Nanobody substitutions against a fungal ABM domain-containing protein

The target is an ABM domain-containing protein from leotiomyceta.

Target sequence: MGSTVTQIHYLTIPEDKHLTDVNSDAGKTWAKALDVLEAQSGFHRLYWGRSPEDETKVQLHVVRDTLAQHKGFLSSADYSKFKTLLEPLLPSSSTTSSDFLVRHAHIRDFTPDPQALARGAPVTGTAIYVSTSAAWHEGAWPLWTHVVRHVDGCLGCTGGSVEETVDGRDGCYIVYVGWESIGHHDNYHHTEHFAKNRIILSKGNEGWREYGHVRFEGSREGPRSLRSRGKEKL

Starting nanobody (numbered sequentially, as is the target): EVQLQESGGGLVQAGGSLRLSCAASGSTVKNNDLGWYRQAPGKQREVVAVINKKGIASYVDSVKGRFTISRDNAKNTVYLQMNSLKPEDTAVYYCNVFGYGKKTKPEWGKGTLVTVSS

The two are predicted to dock like this:
Amino acid sequence: MGSTVTQIHYLTIPEDKHLTDVNSDAGKTWAKALDVLEAQSGFHRLYWGRSPEDETKVQLHVVRDTLAQHKGFLSSADYSKFKTLLEPLLPSSSTTSSDFLVRHAHIRDFTPDPQALARGAPVTGTAIYVSTSAAWHEGAWPLWTHVVRHVDGCLGCTGGSVEETVDGRDGCYIVYVGWESIGHHDNYHHTEHFAKNRIILSKGNEGWREYGHVRFEGSREGPRSLRSRGKEKL
Amino acid sequence: EVQLQESGGGLVQAGGSLRLSCAASGSTVKNNDLGWYRQAPGKQREVVAVINKKGIASYVDSVKGRFTISRDNAKNTVYLQMNSLKPEDTAVYYCNVFGYGKKTKPEWGKGTLVTVSS
Repeated sequence: MGSTVTQIHYLTIPEDKHLTDVNSDAGKTWAKALDVLEAQSGFHRLYWGRSPEDETKVQLHVVRDTLAQHKGFLSSADYSKFKTLLEPLLPSSSTTSSDFLVRHAHIRDFTPDPQALARGAPVTGTAIYVSTSAAWHEGAWPLWTHVVRHVDGCLGCTGGSVEETVDGRDGCYIVYVGWESIGHHDNYHHTEHFAKNRIILSKGNEGWREYGHVRFEGSREGPRSLRSRGKEKL
Repeated sequence: EVQLQESGGGLVQAGGSLRLSCAASGSTVKNNDLGWYRQAPGKQREVVAVINKKGIASYVDSVKGRFTISRDNAKNTVYLQMNSLKPEDTAVYYCNVFGYGKKTKPEWGKGTLVTVSS
């Protein structure tokens, strides 16, 4: 199986829109929008969650076979349908906005069976490194693998290259780390181990952007995701 | 907004020493990690040393044992003591303010030139 591509929609949806409540108007509206995404070709899985730092910020991740399938969707009538279905969920101050921030990332697992990205972790930490080079990748990979082995509360790491610019910079690389809590993540940043090793993350890049967390609240798994992970139900 | 001003560079013979200073203004940096970078002629800027808010430092291999980063939070200042200087240490040196928080988007100052003659 080749690599898949994750399309990330960054949405602003008021906290009082209870997306997980399938009996509410908001939950029914959300479910219909997700149906559009699930029906598109190459679908593997989708998952979404809110940022605990700003609960109006929703990340919706959609995994498909190829970048071309994602781009085809963005230019399709079905994308227009998807956006129209979401309008009741958007803030009144953005009722004229029809385009969301969308990014495409080539996500892979850094550790075995990571729980980030709606696979069990109560919270997922994230950041986007900009202007990354081979030196960053060569240094960072062993550190991310090593971090998991020595860090209380870390539940695995995943990430990958980002197609789009971030803060006007190319060469972007997004990371996702599963944590038992935000406190475990914050505590690690104050350890002597992190302090002695963080210089490796400073090589070959221009820092990170959009550091924060997501509490992933729901997901849908398609047959392609189950087959590719050897978990197809009969 | 943090503004950074480097000083203390100059011409020195190989084997000599220099002490660089970087004064931060516009806000306090006591809760940030701090670092030094350098850019040799025709090369990309590279990290040299970092120090966290508790004073724990780390260095790239090429300077370990020769360079020492330190900080004085009362003066809002980070230092780089450079000993046993080599011609390959010739570069413009810049300081930087890091965070483990929301972003690391520092603005670079003009830097301070260090020239190490053979």

All structures and binding effects described here are computed, and none has been measured.

Design 1. D33L and N52D together are predicted to destabilize the complex greatly. In the starting binder, D33 of CDR1 forms a salt bridge with target R198, and N52 of CDR2 rests against target A195. The variant has no reliable modelled pose. Leucine cannot pair with arginine's charge, which is a plausible cause, but this design does not separate the two substitutions.

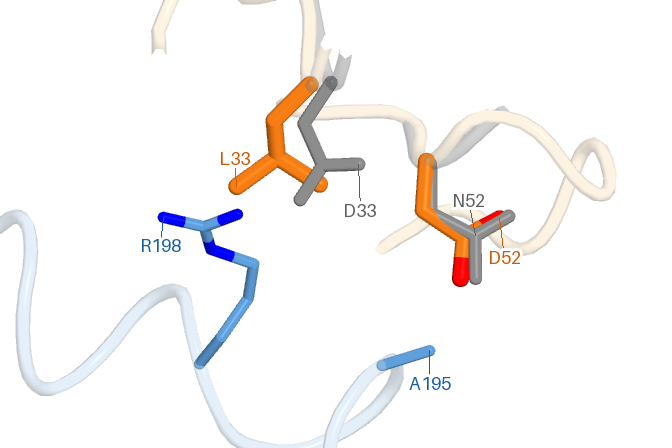
D33L and N52D overlaid on the earlier pose near target A195 and R198, with old side chains gray, new ones orange and target residues blue. Each close-up shows one of several predicted models, with close polar atoms joined by dashes; a bond that most other predictions lack is treated as absent in the text.

Design 2. S58Y yields a binder expected to grip the target far less firmly than the best design so far, which is still the starting sequence. S58 of CDR2 lies against target helix residues K196 and I199. With tyrosine, no dependable pose emerges, suggesting that there is too little room for a ring.

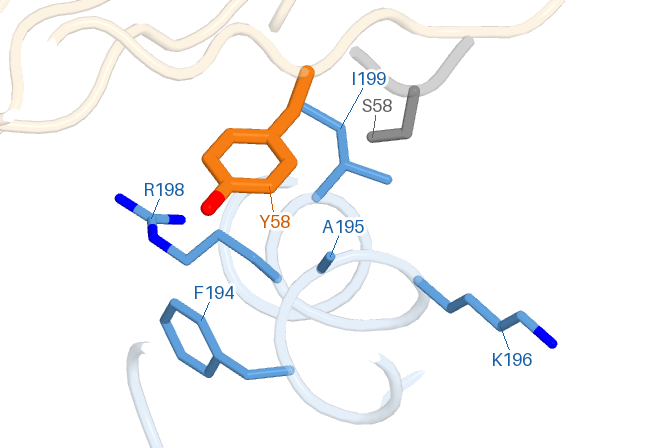
S58Y beside target F194, A195, K196, R198 and I199.

Design 3. For K105E, the predicted outcome is a gain. K105 of CDR3 pairs with target D167 and leans on target R209. Glutamate keeps the R209 contact and forms salt bridges with both R169 and R209 of the target. Pairing with these arginines appears to outweigh the like charge of nearby D167. K105E is carried forward.

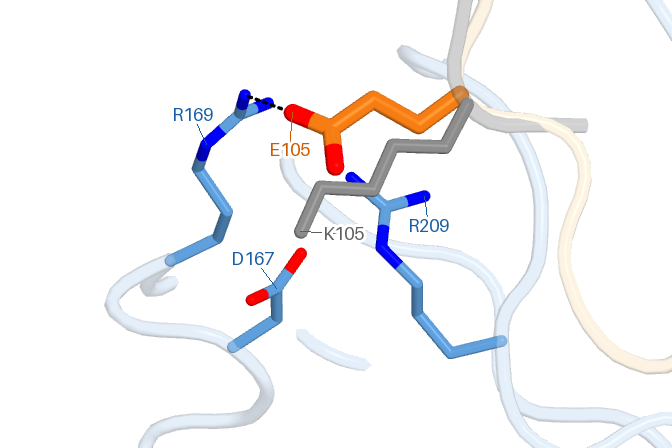
K105E with target D167, R169 and R209.

Design 4. With Y59Q and G99T, predicted binding weakens sharply. Before and after, binder position 59 in CDR2 only grazes target I199, and position 99 in CDR3 only grazes target W208. Elsewhere, binder Y100 gains a hydrogen bond to target R198, but binder S58 leaves target I199 and binder E105 moves away from target R169 and D167. The harm may be indirect, and neither substitution can be singled out.

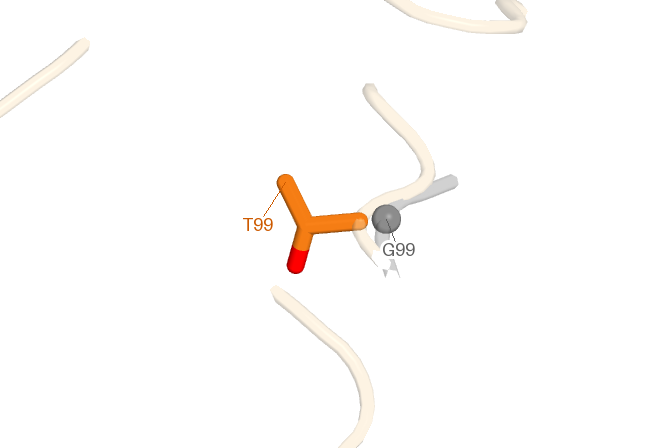
G99T, with no target residue close enough to be drawn.

Design 5. S58W strongly destabilizes the modelled complex. The serine that fits against target K196 and I199 gives way to the largest side chain, and no credible pose results. As with tyrosine, crowding against the helix is the likely explanation.

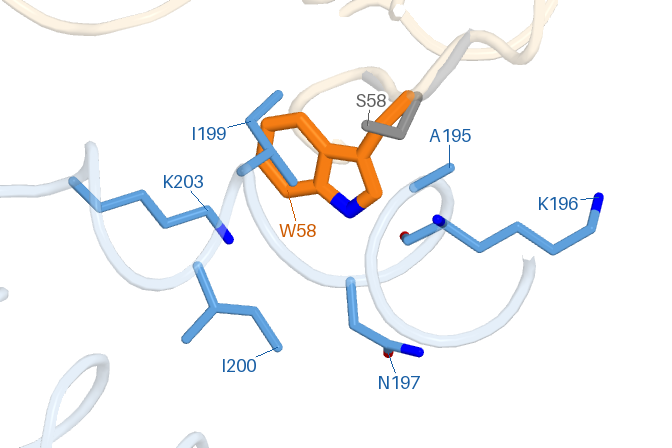
S58W overlaid on the earlier pose near target A195, K196, N197, I199, I200 and K203.

Design 6. G101D gives a binder whose predicted grip is much weaker than that of the best design so far. The backbone of G101 in CDR3 hydrogen-bonds to target W208, whereas aspartate makes no lasting contact. Binder K102 also loses its backbone bonds to target E210 and Y211, and binder K103 leaves target R209, although binder Q44 gains a hydrogen bond to target S133. The loop may need glycine's conformational freedom to lie along the target.

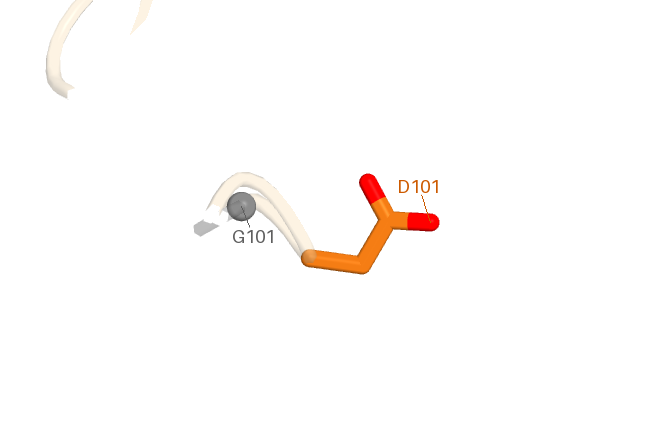
G101D, with no target residue near enough to appear.

Design 7. The computed result for K102M is a loss. K102 of CDR3 pairs backbone to backbone with target E210 and Y211. With methionine, the binder takes a different pose, in which the backbone at this position bonds to target W208 instead. Because the original bonds do not involve the side chain, the contacts do not show why lysine is preferred.

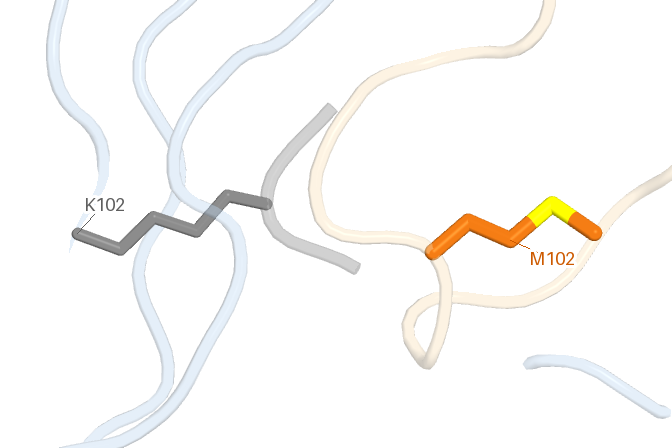
K102M, with the earlier binder overlaid on the new pose and no target residue within drawing range.

Design 8. With D33L alone, predicted binding falls steeply. Binder D33 both lies against target R198 and pairs with its charge, and leucine again leaves no reliable pose. This substitution is therefore enough to reproduce the outcome of design 1, while the effect of N52D remains unknown.

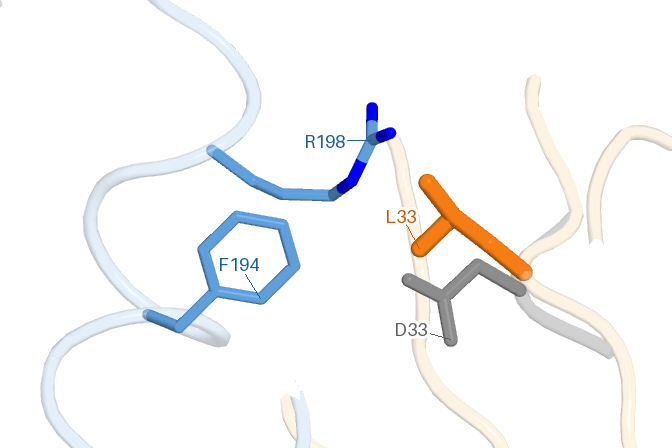
D33L overlaid on the earlier pose beside target F194 and R198.

Design 9. T104I is predicted to leave the complex far less stable. T104 of CDR3 sits against target strand residues G207 and W208 and pairs with the W208 backbone. Isoleucine makes no persistent contact, and the backbone bonds from binder G101 and K102 to target W208, E210 and Y211 disappear, while binder F98 comes to rest on W208. The bulkier branched side chain may shift the loop out of register with the strand.

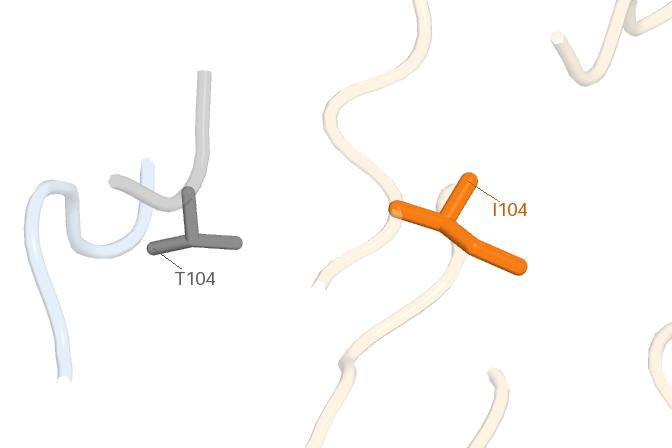
T104I, with the earlier binder overlaid on the new pose and no target residue close enough to show.

Design 10. S58A with F98L yields a binder predicted to hold the target more firmly than the best design so far. Alanine keeps serine's contacts with target K196 and I199. In CDR3, F98 lies against target R198, whereas leucine only brushes R198 and S202, and binder V50 also loses contact with R198. A small nonpolar group may suit the surface beside I199, but the contacts do not clearly explain the gain or assign it to either substitution. Both are carried forward.

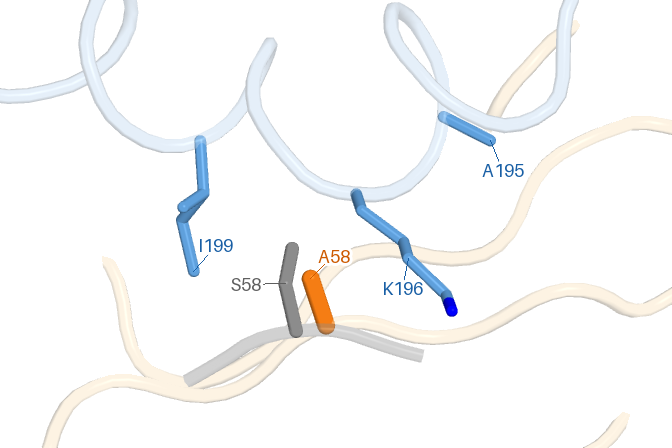
S58A with target A195, K196 and I199.

Design 11. For Y100W, the modelled outcome is a large loss. Y100 of CDR3 rests on target H189 and F194, and tryptophan touches these as well as target W208 and Y211. Binder V50 and L98 also gain contact with target R198, and binder V60 with target I199. The contacts do not explain the loss, but they show that a more extensive interface need not be a more favorable one.

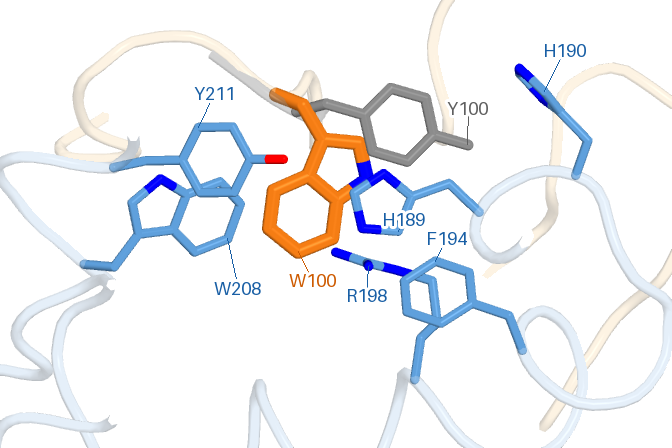
Y100W among target H189, H190, F194, R198, W208 and Y211.

Design 12. With L98D, binding is expected to weaken greatly. Where leucine only skims target R198 and S202, aspartate forms a salt bridge with R198 and a hydrogen bond to target W208. Binder Q44 and Y100 also gain contacts, with target S131 and Y211 respectively. However, binder G101 and K102 lose their backbone bonds to target W208, E210 and Y211. The new polar interactions seem a poor exchange for that pairing.

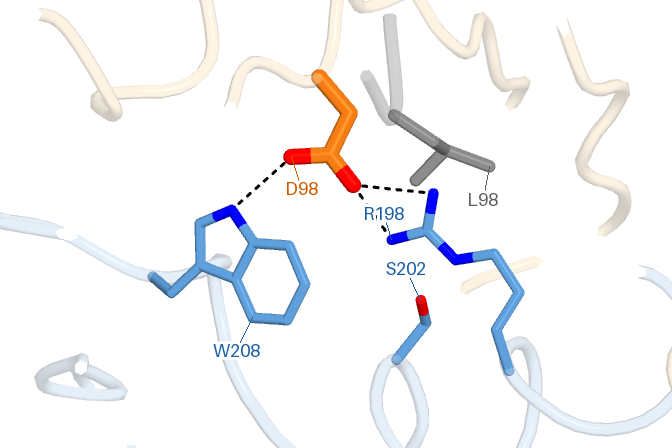
L98D with target R198, S202 and W208.

Design 13. D33G severely destabilizes the predicted complex. Removing the side chain takes away both the packing and the salt bridge between binder D33 and target R198, and no trustworthy pose remains. Since glycine fares as poorly as leucine, the missing carboxylate is a better explanation than added bulk.

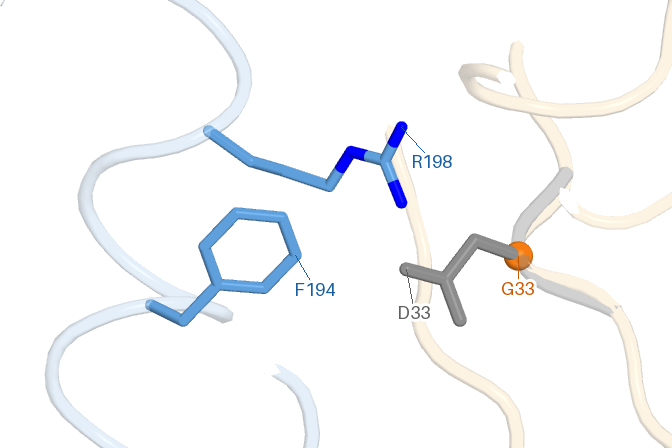
D33G overlaid on the earlier pose near target F194 and R198.

Design 14. A58V produces a binder with a far weaker computed hold than the best design so far. Valine touches target K196 and I199 just as alanine does, and binder V50 regains contact with target R198, so the contacts alone give no reason for the decline. Together with the tyrosine and tryptophan results, it suggests a site with room for little more than alanine or serine.

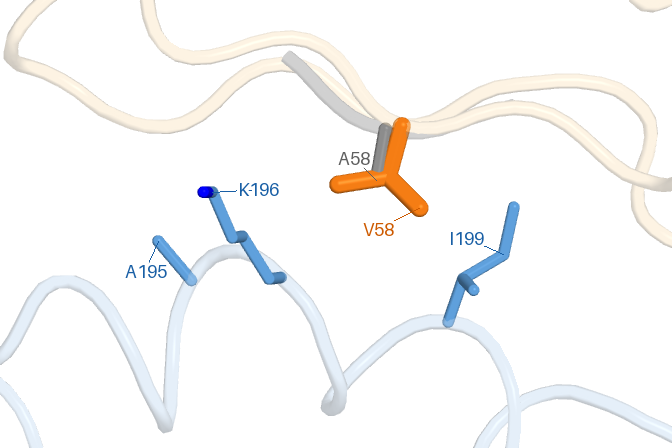
A58V against target A195, K196 and I199.

Design 15. The predicted outcome of V50L with G99E is a loss. V50 of CDR2 lies against target I199, and leucine reaches target R198 as well, while binder V60 gains contact with I199. G99 lightly touches target R198 and W208, but glutamate only grazes W208 and forms no salt bridge. These contacts neither explain the loss nor show which substitution causes it.

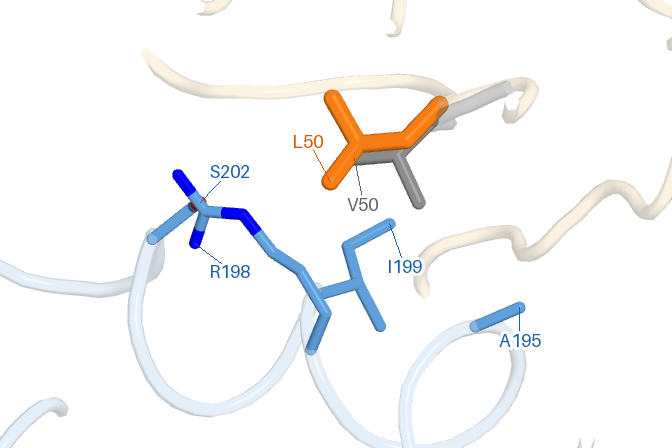
V50L with target A195, R198, I199 and S202.

Design 16. With T104F, predicted binding improves. In the best design so far, T104 pairs backbone to backbone with target W208 and makes a further hydrogen bond to that backbone. Phenylalanine gives up the latter but keeps the pairing, lies on target G207 and W208, and adds a backbone hydrogen bond to target R209. Binder L98 settles against target R198, and binder K103 gains a salt bridge with target D167, though it sits near the like charge of R209. Given the isoleucine result, shape probably matters more than hydrophobicity, with a flat ring able to cover the strand without displacing the loop. T104F is carried forward.

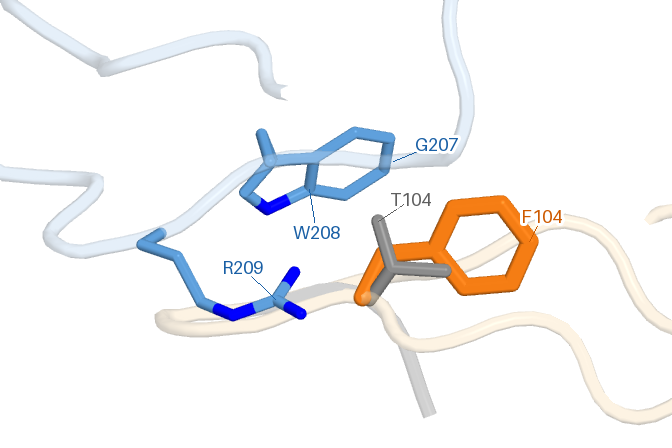
T104F with target G207, W208 and R209.

Design 17. N52T and G99E together make the modelled complex much less stable. Threonine touches target A195 as asparagine does, glutamate stays at the fringe of target R198 and W208 as glycine does, and binder E105 gains packing against target R209. The loss is not evident from these contacts. Every design that replaces G99 fares worse, hinting that the loop needs glycine there, but each also carries another substitution.

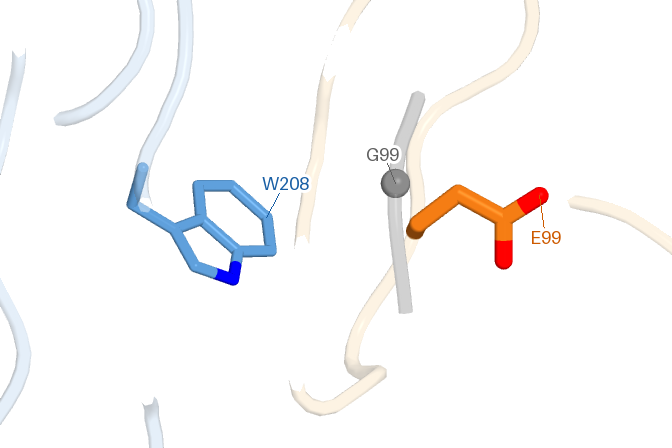
G99E near target W208.

The best design overall is design 16, which carries S58A, F98L, T104F and K105E. It is predicted to bind far better than the starting nanobody, and its interface is modelled with confidence.

Final sequence: EVQLQESGGGLVQAGGSLRLSCAASGSTVKNNDLGWYRQAPGKQREVVAVINKKGIAAYVDSVKGRFTISRDNAKNTVYLQMNSLKPEDTAVYYCNVLGYGKKFEPEWGKGTLVTVSS

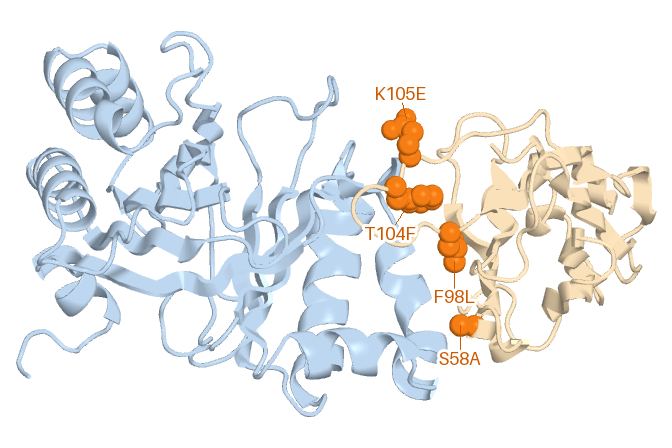
The final complex, with the target pale blue, the binder pale orange and the side chains that differ from the start shown as orange spheres.

The predictions favor a binder that engages both the target helix spanning E192 to S202 and the target segment from E206 to Y211. On the helix, they favor aspartate at binder position 33 to pair with target R198, and a very small side chain at position 58 against target K196 and I199. Binder V47, V50, N52, I56 and L98 complete this face with compact, mostly nonpolar side chains.

Along the second segment, the predictions favor a CDR3 that keeps its backbone hydrogen bonds to target W208 through Y211. This goes with glycine at binder position 101, lysine at 102 and phenylalanine at 104, the last lying over target G207 and W208. Glutamate at binder position 105 suits target R169 and R209, while binder K103 pairs with target D167.

The changes to avoid in the binder, by these predictions, are removing the charge at 33, placing valine or a large aromatic residue at 58, and introducing aspartate at 98 or 101, tryptophan at 100, methionine at 102 or isoleucine at 104. G99 is tentatively best kept. New side-chain contacts are not favored when they come at the cost of the CDR3 backbone pairing.